The target is a cupin type-2 domain-containing protein, a member of a family built around a small β-barrel.

Target sequence: MSNLFPEPISNLPEADMPFSNYQAYLSQGENHQIIFMQFNEDIDLPEHSHESQWGIVLEGKIELTINGVKNIYTKGDRYFIEKDVKHSGKIFAGYADITFFNQKDRYNTKLKKQK

The site is a largely hydrophobic face of β-strands, bordered by charged residues and the target's N-terminal segment. A helical, 77-residue minibinder covers it with helices 1, 3 and 4.

Starting binder: EKFFEEFSDILEDFGKDLLKALKEDDVEVYKKEGAKDYKDAEKALKNGDLISFFEALQKLMDKGGEKSFAKVFKKNQ

Here is the predicted structure of the unmutated complex.
């Protein structure tokens, strides 16, 4: 349950993802997005594709099937998914990473809301 | 939270690998278009300034560092 990411990372806008029980902080570049994220429950990632994606695993594990090849990535591992390559996966609770997307619009930020 | 204590080796190893790859495989970026951004990334990594580090990396990617990124992220496969 603890927030893995300290300030100033935790001061970044939050990424709006279609999941629950997560924390994701988005650093918006001109042509890229970098997301610092942590998941506190198991999540199935349906098969999809998009612009290139790079990941650095900080904690836990993720199972990724990339172009039909299944691999498990754990703390310290890096992975790369090329543009338009189909991939799916499974995030295991406790997983955290830093992910780069080679597009400026992979995710939207959460709008400021009345709390 | 001991983020920097626990993950500094991972981030330093990544940073060193990427900066080396840029220097070796993307000379135009390292010596010309991205020279300032390269130095900014190097300084930020040494100081543990992750936001500045990743901001500099994004600028390097904009200036043609894609080969170095692909190489570094495939190294652990």
């Amino acid at each position: 349950m603890s927030n893995l990411f300290p300030e100033p990372i935790s001061n970044l806008p939050e990424a709006d993802m279609p999941f629950s029980n997560y924390q994701a902080y988005l650093s918006q570049g001109e042509n890229h997005q970098i997301i610092f994220m942590q998941f506190n429950e198991d999540i199935d990632l349906p098969e999809h594709s998009h612009e290139s994606q790079w990941g650095i695993v900080l904690e836990g594990k993720i199972e990724l099937t990339i172009n039909g090849v299944k691999n498990i990535y754990t703390k310290g591992d890096r992975y790369f998914i090329e543009k338009d390559v189909k991939h799916s996966g499974k995030i295991f609770a406790g997983y955290a990473d830093i992910t780069f997307f080679n597009q400026k619009d992979r995710y939207n930020t959460k709008l400021k809301k009345q709390k | 939270e001991k983020f920097f204590e626990e993950f500094s080796d991972i981030l330093e190893d990544f940073g060193k690998d990427l900066l080396k790859a840029l220097k070796e495989d993307d000379v135009e970026v390292y010596k010309k278009e991205g020279a300032k951004d390269y130095k900014d990334a190097e300084k930020a990594l040494k100081n543990g300034d992750l936001i500045s580090f990743f901001e500099a990396l994004q600028k390097l990617m904009d200036k043609g560092g894609e080969k170095s990124f692909a190489k570094v992220f495939k190294k652990n496969q």

Every structure and binding effect described here is a computational prediction, not a measurement. Each mutant is compared with its parent, the best binder so far.

What does Phe14Leu/Gln58Glu/Phe69His/Gln77Arg do to the starting design?

Result: It is predicted to weaken binding. In helix 3, Glu58 hydrogen-bonds to target Ser27 and His32, but Leu14 leaves target Ile56 and Phe100, and His69 leaves target Trp54 and Phe100. Uncovering this hydrophobic patch probably hurts, although no replacement is tested alone.

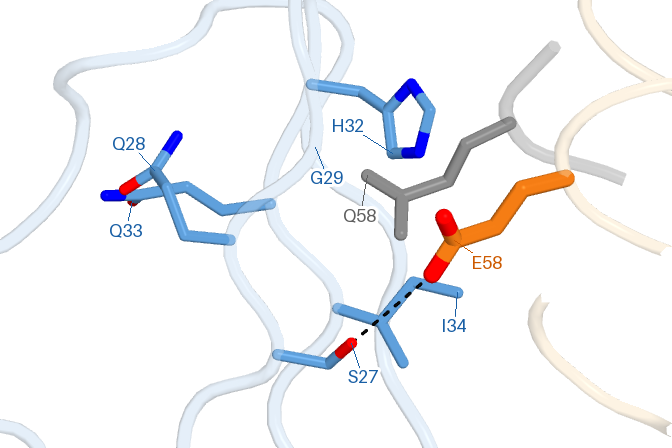
Gln58Glu near target Ser27 and His32, with the old side chain gray, the new orange and target residues blue. Here and below, any dashes link polar atoms that lie close in one sampled model; the text follows the consensus of the predictions, so the two can differ.

Does Lys75Gln, in helix 4, make a difference?

Result: Predicted binding is essentially unchanged, and the parent stays. Lys75 only grazes target Arg78 and glutamine finds no lasting partner, so this charge seems to matter little.

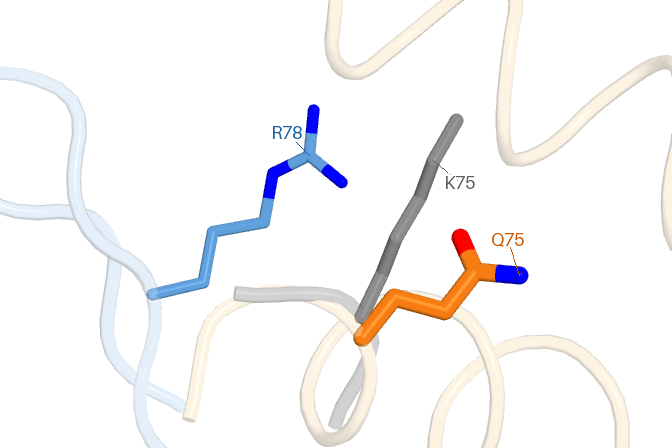
Lys75Gln beside target Arg78.

What about Leu50Ile, in helix 3?

Result: The mutant ranks about level and is not kept. Moving the side chain's branch exchanges a glancing contact with target Ile9 for packing against target Phe36, apparently an even trade.

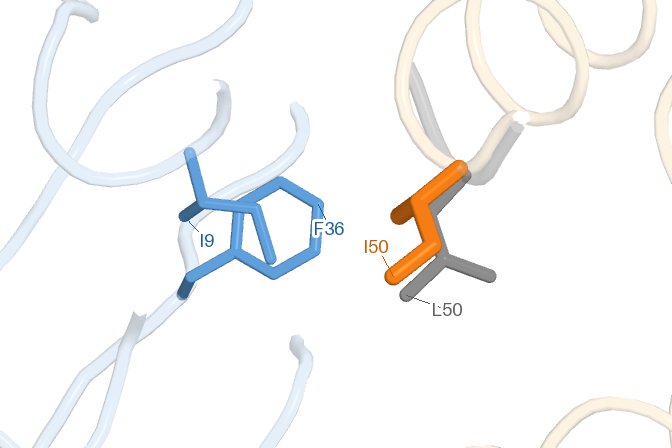
Leu50Ile with target Ile9 and Phe36.

How does Met61Val/Lys74Asn/Lys75Glu fare?

Result: It ranks lower. Met61 reaches from helix 3 to target His32 and Trp54, which the shorter valine does not. Asn74 gives up lysine's contact with target Phe80 and its salt bridge to target Glu82. Lost reach at either position could contribute.

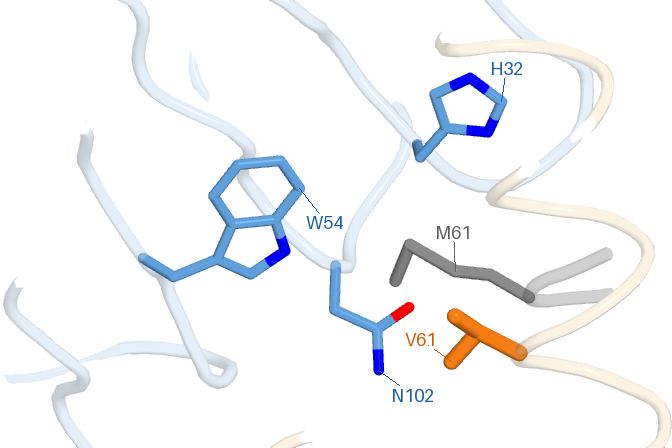
Met61Val with target His32 and Trp54.

What follows from Leu11Ile/Gln58His?

Result: Predicted binding is stronger, and this becomes the parent. In helix 1, Ile11 settles against target Ile98, which leucine only brushes. His58 trades glutamine's hydrogen bond to the target Gly29 backbone for one to target Ser27, while still lying against target His32 and Ile34. A compact polar ring may suit this mixed surface, but the credit cannot be divided.

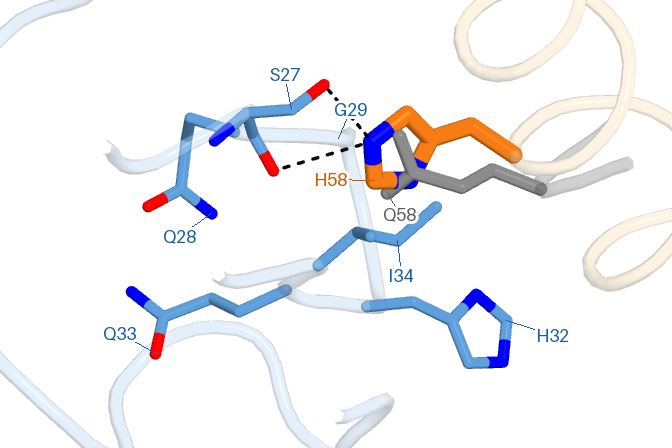
Gln58His with target Ser27, Gly29, His32 and Ile34.

Where does Lys31Glu/Glu33Pro/His58Asp/Ala70Asp land?

Result: It roughly ties with the parent, which stays. Positions 31 and 33, in helix 2, lie off the interface. Asp58 hydrogen-bonds to target Ser27 and His32 but no longer packs against them, while Asp70 adds a hydrogen bond to target Ser52. Gains and losses may cancel.

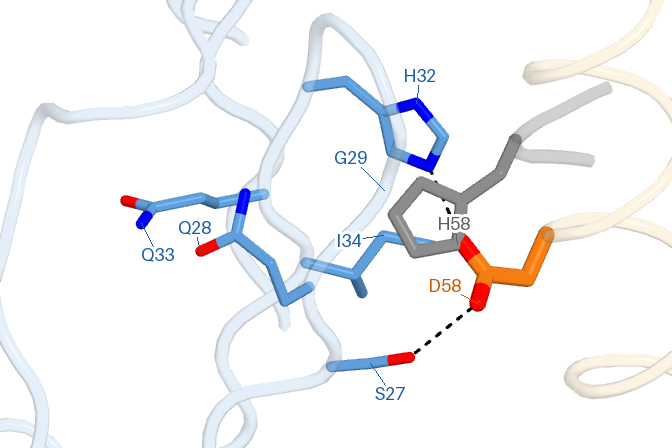
His58Asp with target Ser27, His32 and Ile34.

What is the effect of Phe4Ala/Phe54Leu/Asp62Ala/Gln77Tyr?

Result: The set is predicted to diminish binding. Ala4 loses target Pro6, Leu54 shifts from target Ile98 toward target Ile34, and Ala62 drops a hydrogen bond to target His32. Tyr77 meets target Arg78, but apparently cannot make up for the smaller side chains elsewhere.

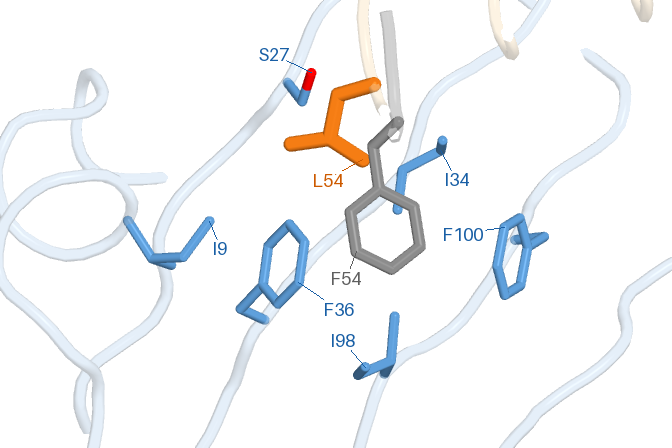
Phe54Leu with target Ile34, Phe36 and Ile98.

And Ala70Asp by itself?

Result: It ranks higher and is carried forward. From helix 4, aspartate keeps alanine's contact with target Phe80 and adds hydrogen bonds to target Ser52 and Asn102, while binder Asn76 gains bonds to target Arg78. A carboxylate plausibly suits this polar rim, and its earlier companions seem to have masked the benefit.

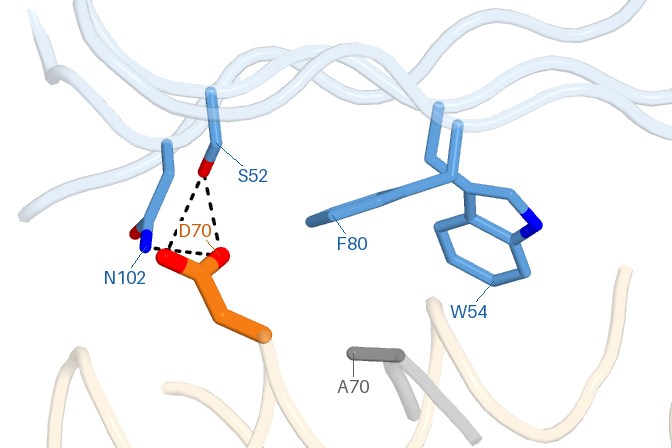
Ala70Asp with target Ser52, Phe80 and Asn102.

What happens with Ile10Asp/Asp70Ala?

Result: Predicted binding is far weaker. Restoring alanine removes the hydrogen bonds just gained at position 70. In helix 1, Asp10 loses isoleucine's packing against target Lys75 and Gly76 and puts a charge near the hydrophobic target Leu58, which probably deepens the loss.

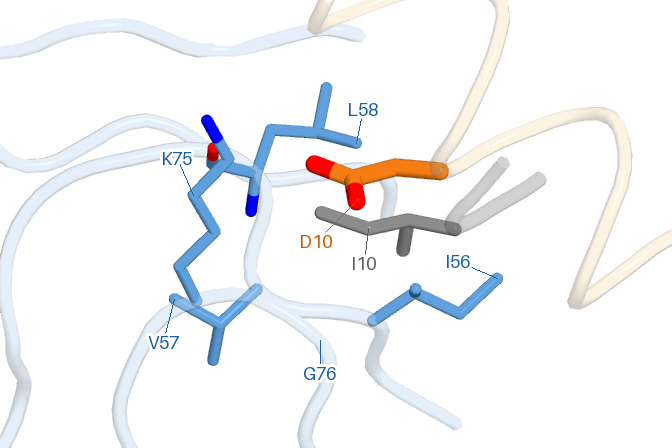
Ile10Asp with target Leu58, Lys75 and Gly76.

How does Phe7Tyr/Asp70Trp compare?

Result: It is inferior by the score. Tyr7 hydrogen-bonds to target Glu59, and Trp70 spreads over target Trp54, Phe100 and their neighbors, yet binder Asn76 loses its bonds to target Arg78. The contacts give no clear explanation, and a wider footprint is evidently no guarantee.

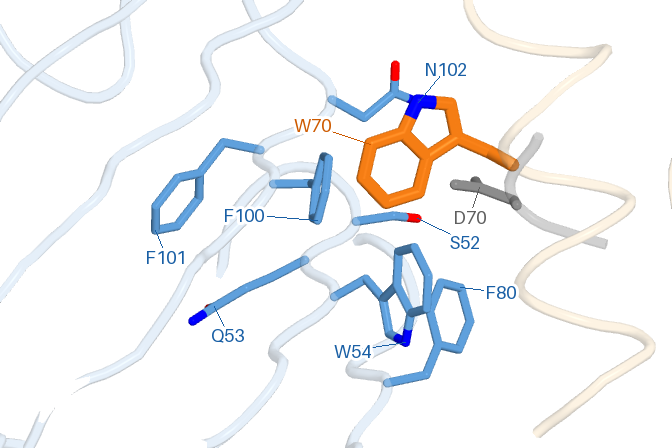
Asp70Trp with target Ser52, Trp54, Phe100 and Asn102.

What comes of Leu18Ile/Leu22Ile/Gly65Val?

Result: The trio is predicted to strengthen binding and joins the parent. None of these residues, in helices 1 and 4, holds a target contact, so the effect may come through helix packing. Binder Ile10 regains target Leu58 and binder Phe69 regains target Trp54 and Phe100, although Asp70 loses its bonds to target Ser52 and Asn102.

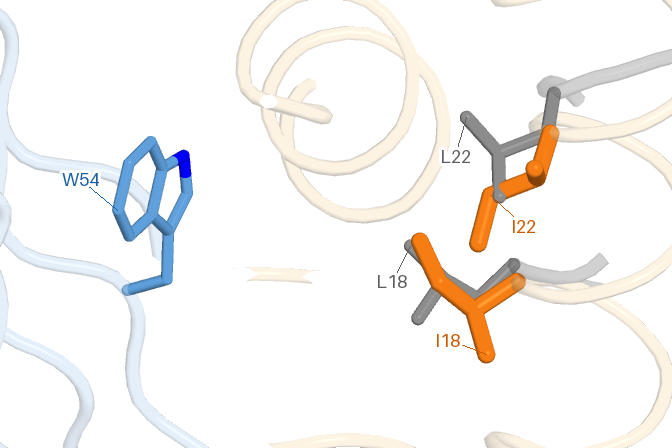
Leu18Ile and Leu22Ile with target Trp54.

How does the design respond to Ile10Met/Phe73Tyr?

Result: It ranks far lower. Phe73, in helix 4, sits at the center of the hydrophobic face. Tyrosine hydrogen-bonds to the target Gly55 backbone but loses target Ile56 and Phe100, suggesting that its hydroxyl displaces the ring. Met10 loses target Gly76 and may share the blame.

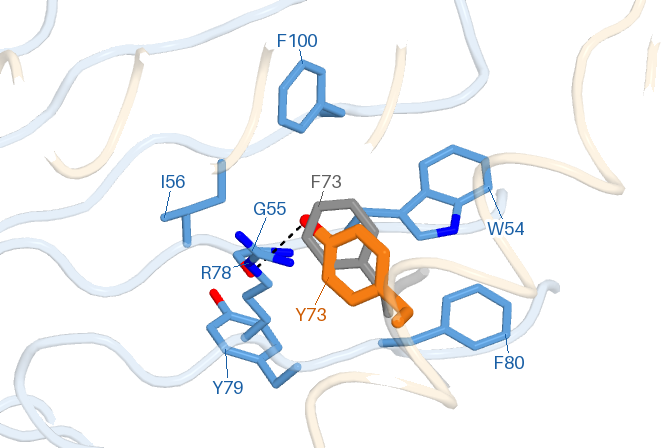
Phe73Tyr with target Gly55, Ile56 and Phe100.

What does Glu1Asp/Phe7Met/Asp9Lys/Ser52Lys bring?

Result: It is predicted to boost binding, and all four replacements are kept. Only position 7, in helix 1, contacts the target. Its flexible methionine keeps target Leu58 and moves from target Leu4 to Phe5, while binder Phe3 picks up target Leu4 and Leu58. This repacking may help, as may the altered surface charge.

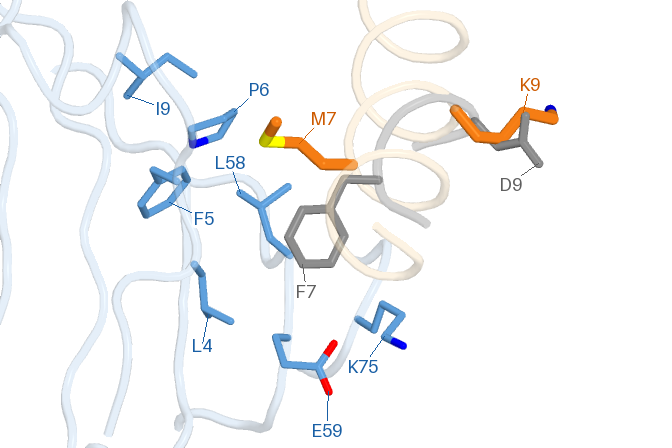
Phe7Met and Asp9Lys with target Leu4, Phe5 and Leu58.

What should we expect from Glu6Val/Val72Gln?

Result: Predicted binding is much weaker. Val6 still touches target Lys75 but cannot form glutamate's salt bridge. Gln72 hydrogen-bonds to target Arg78, but valine's packing and backbone bond there disappear. Both replacements disturb a contact with a basic target residue, and either could be costly.

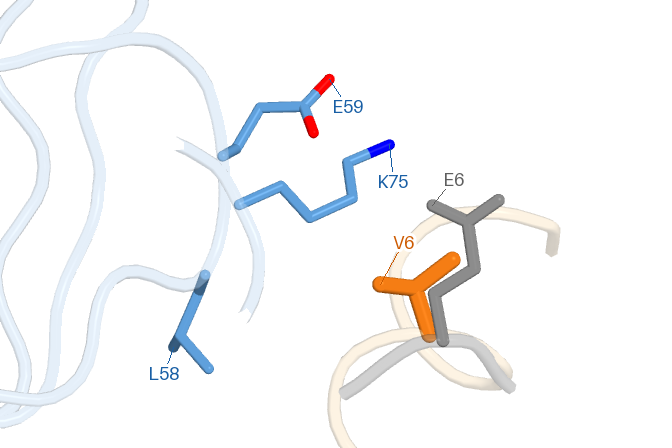
Glu6Val with target Glu59 and Lys75.

Where does Phe14Gln/Asp70Glu/Phe73Met/Asn76Ser stand?

Result: This mutant is far inferior by the score. Gln14 gains hydrogen bonds to target Gly76 and Arg78 but loses target Phe100, and Met73 loses target Gly55, Tyr79, Phe80 and Phe100. Since Glu70 and Ser76 keep their partners, the missing central rings are the likeliest cause.

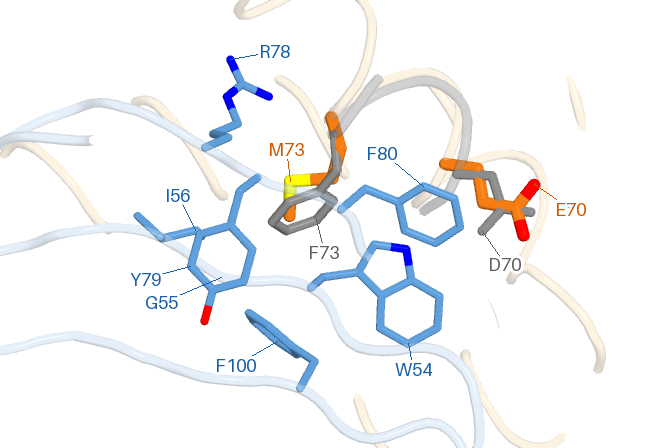
Phe73Met and Asp70Glu with target Trp54, Phe80 and Phe100.

Does Glu6Gly alone change anything?

Result: It is predicted to weaken binding. The salt bridge to target Lys75 disappears, as it does with valine, suggesting that this attraction outweighs repulsion from nearby target Glu59. Glycine may also loosen helix 1.

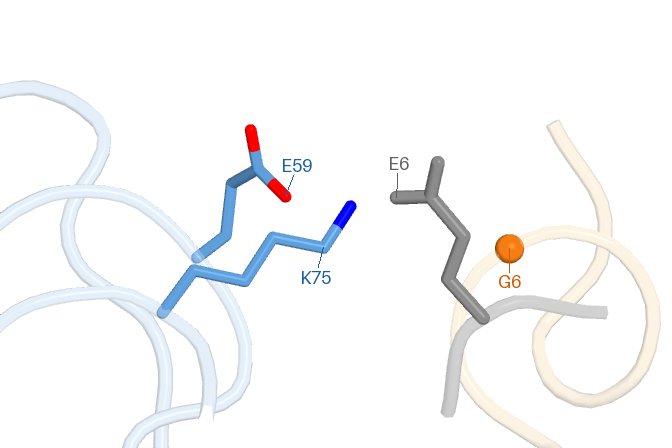
Glu6Gly with target Glu59 and Lys75.

How does His58Trp turn out?

Result: It ranks lower. Tryptophan rests against target Gln28, Gly29 and Ile34 but lacks histidine's hydrogen bonds to target Ser27 and His32, and binder Asp62 loses its bond to the target Glu30 backbone. The larger ring seems to disrupt this polar network.

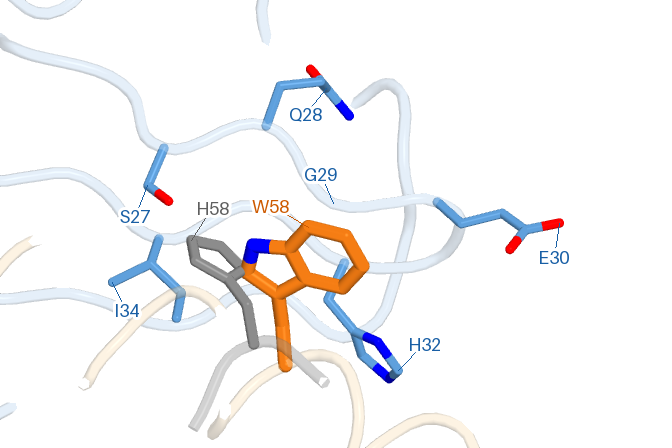
His58Trp with target Ser27, Gln28, Gly29 and His32.

What does Phe3Gln/Asp13Glu/Phe69Tyr/Lys74His do?

Result: Predicted binding is weaker. Gln3, early in helix 1, loses target Phe5 and Leu58, and His74 loses target Phe80. Glu13 and Tyr69 keep their predecessors' contacts, so lost packing at positions 3 and 74 is the more plausible explanation.

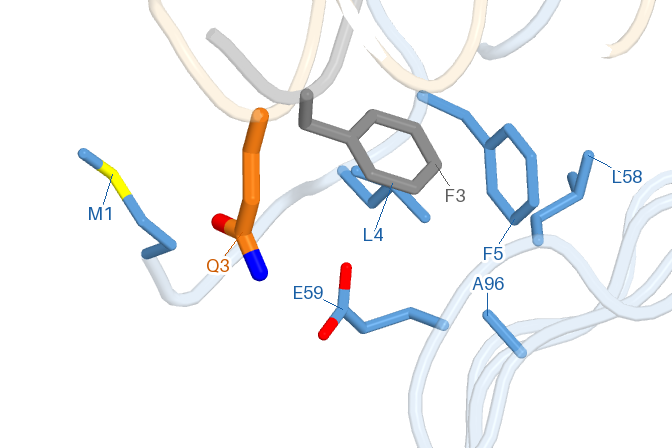
Phe3Gln with target Leu4, Phe5 and Leu58.

The best design overall carries Glu1Asp/Phe7Met/Asp9Lys/Leu11Ile/Leu18Ile/Leu22Ile/Ser52Lys/Gln58His/Gly65Val/Ala70Asp. It ranks far higher than the start, and its interface is modelled with confidence.

Final binder: DKFFEEMSKIIEDFGKDILKAIKEDDVEVYKKEGAKDYKDAEKALKNGDLIKFFEALHKLMDKGVEKSFDKVFKKNQ

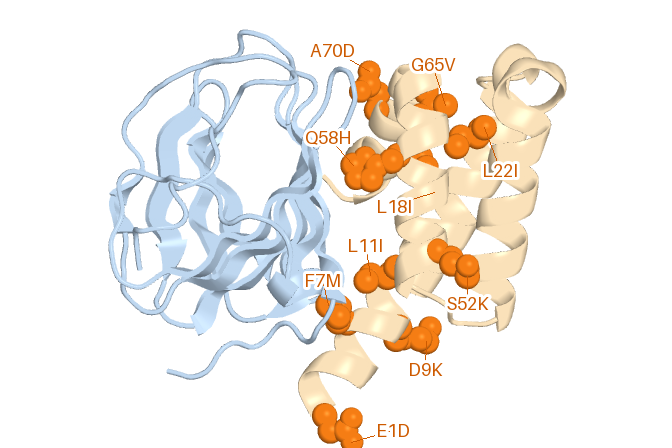
The final complex, with the target pale blue, the binder pale orange and side chains that differ from the start as orange spheres.

What, then, does this target want? The predictions favor an aromatic center, with binder Phe14, Phe54, Phe69 and Phe73 covering target Phe36, Trp54, Ile56 and Phe100. Beside it, they favor hydrophobic side chains at binder positions 3, 7, 10 and 11, and long ones at 61 and 74, though this evidence comes from combined replacements.

Around the rim, single replacements support Glu6 opposite target Lys75, His58 beside target Ser27 and His32, and Asp70, whose hydrogen-bond partners vary. The predictions disfavor shrinking the central rings or making them polar, putting a charge at position 10, removing the acid at position 6, and placing tryptophan at position 58.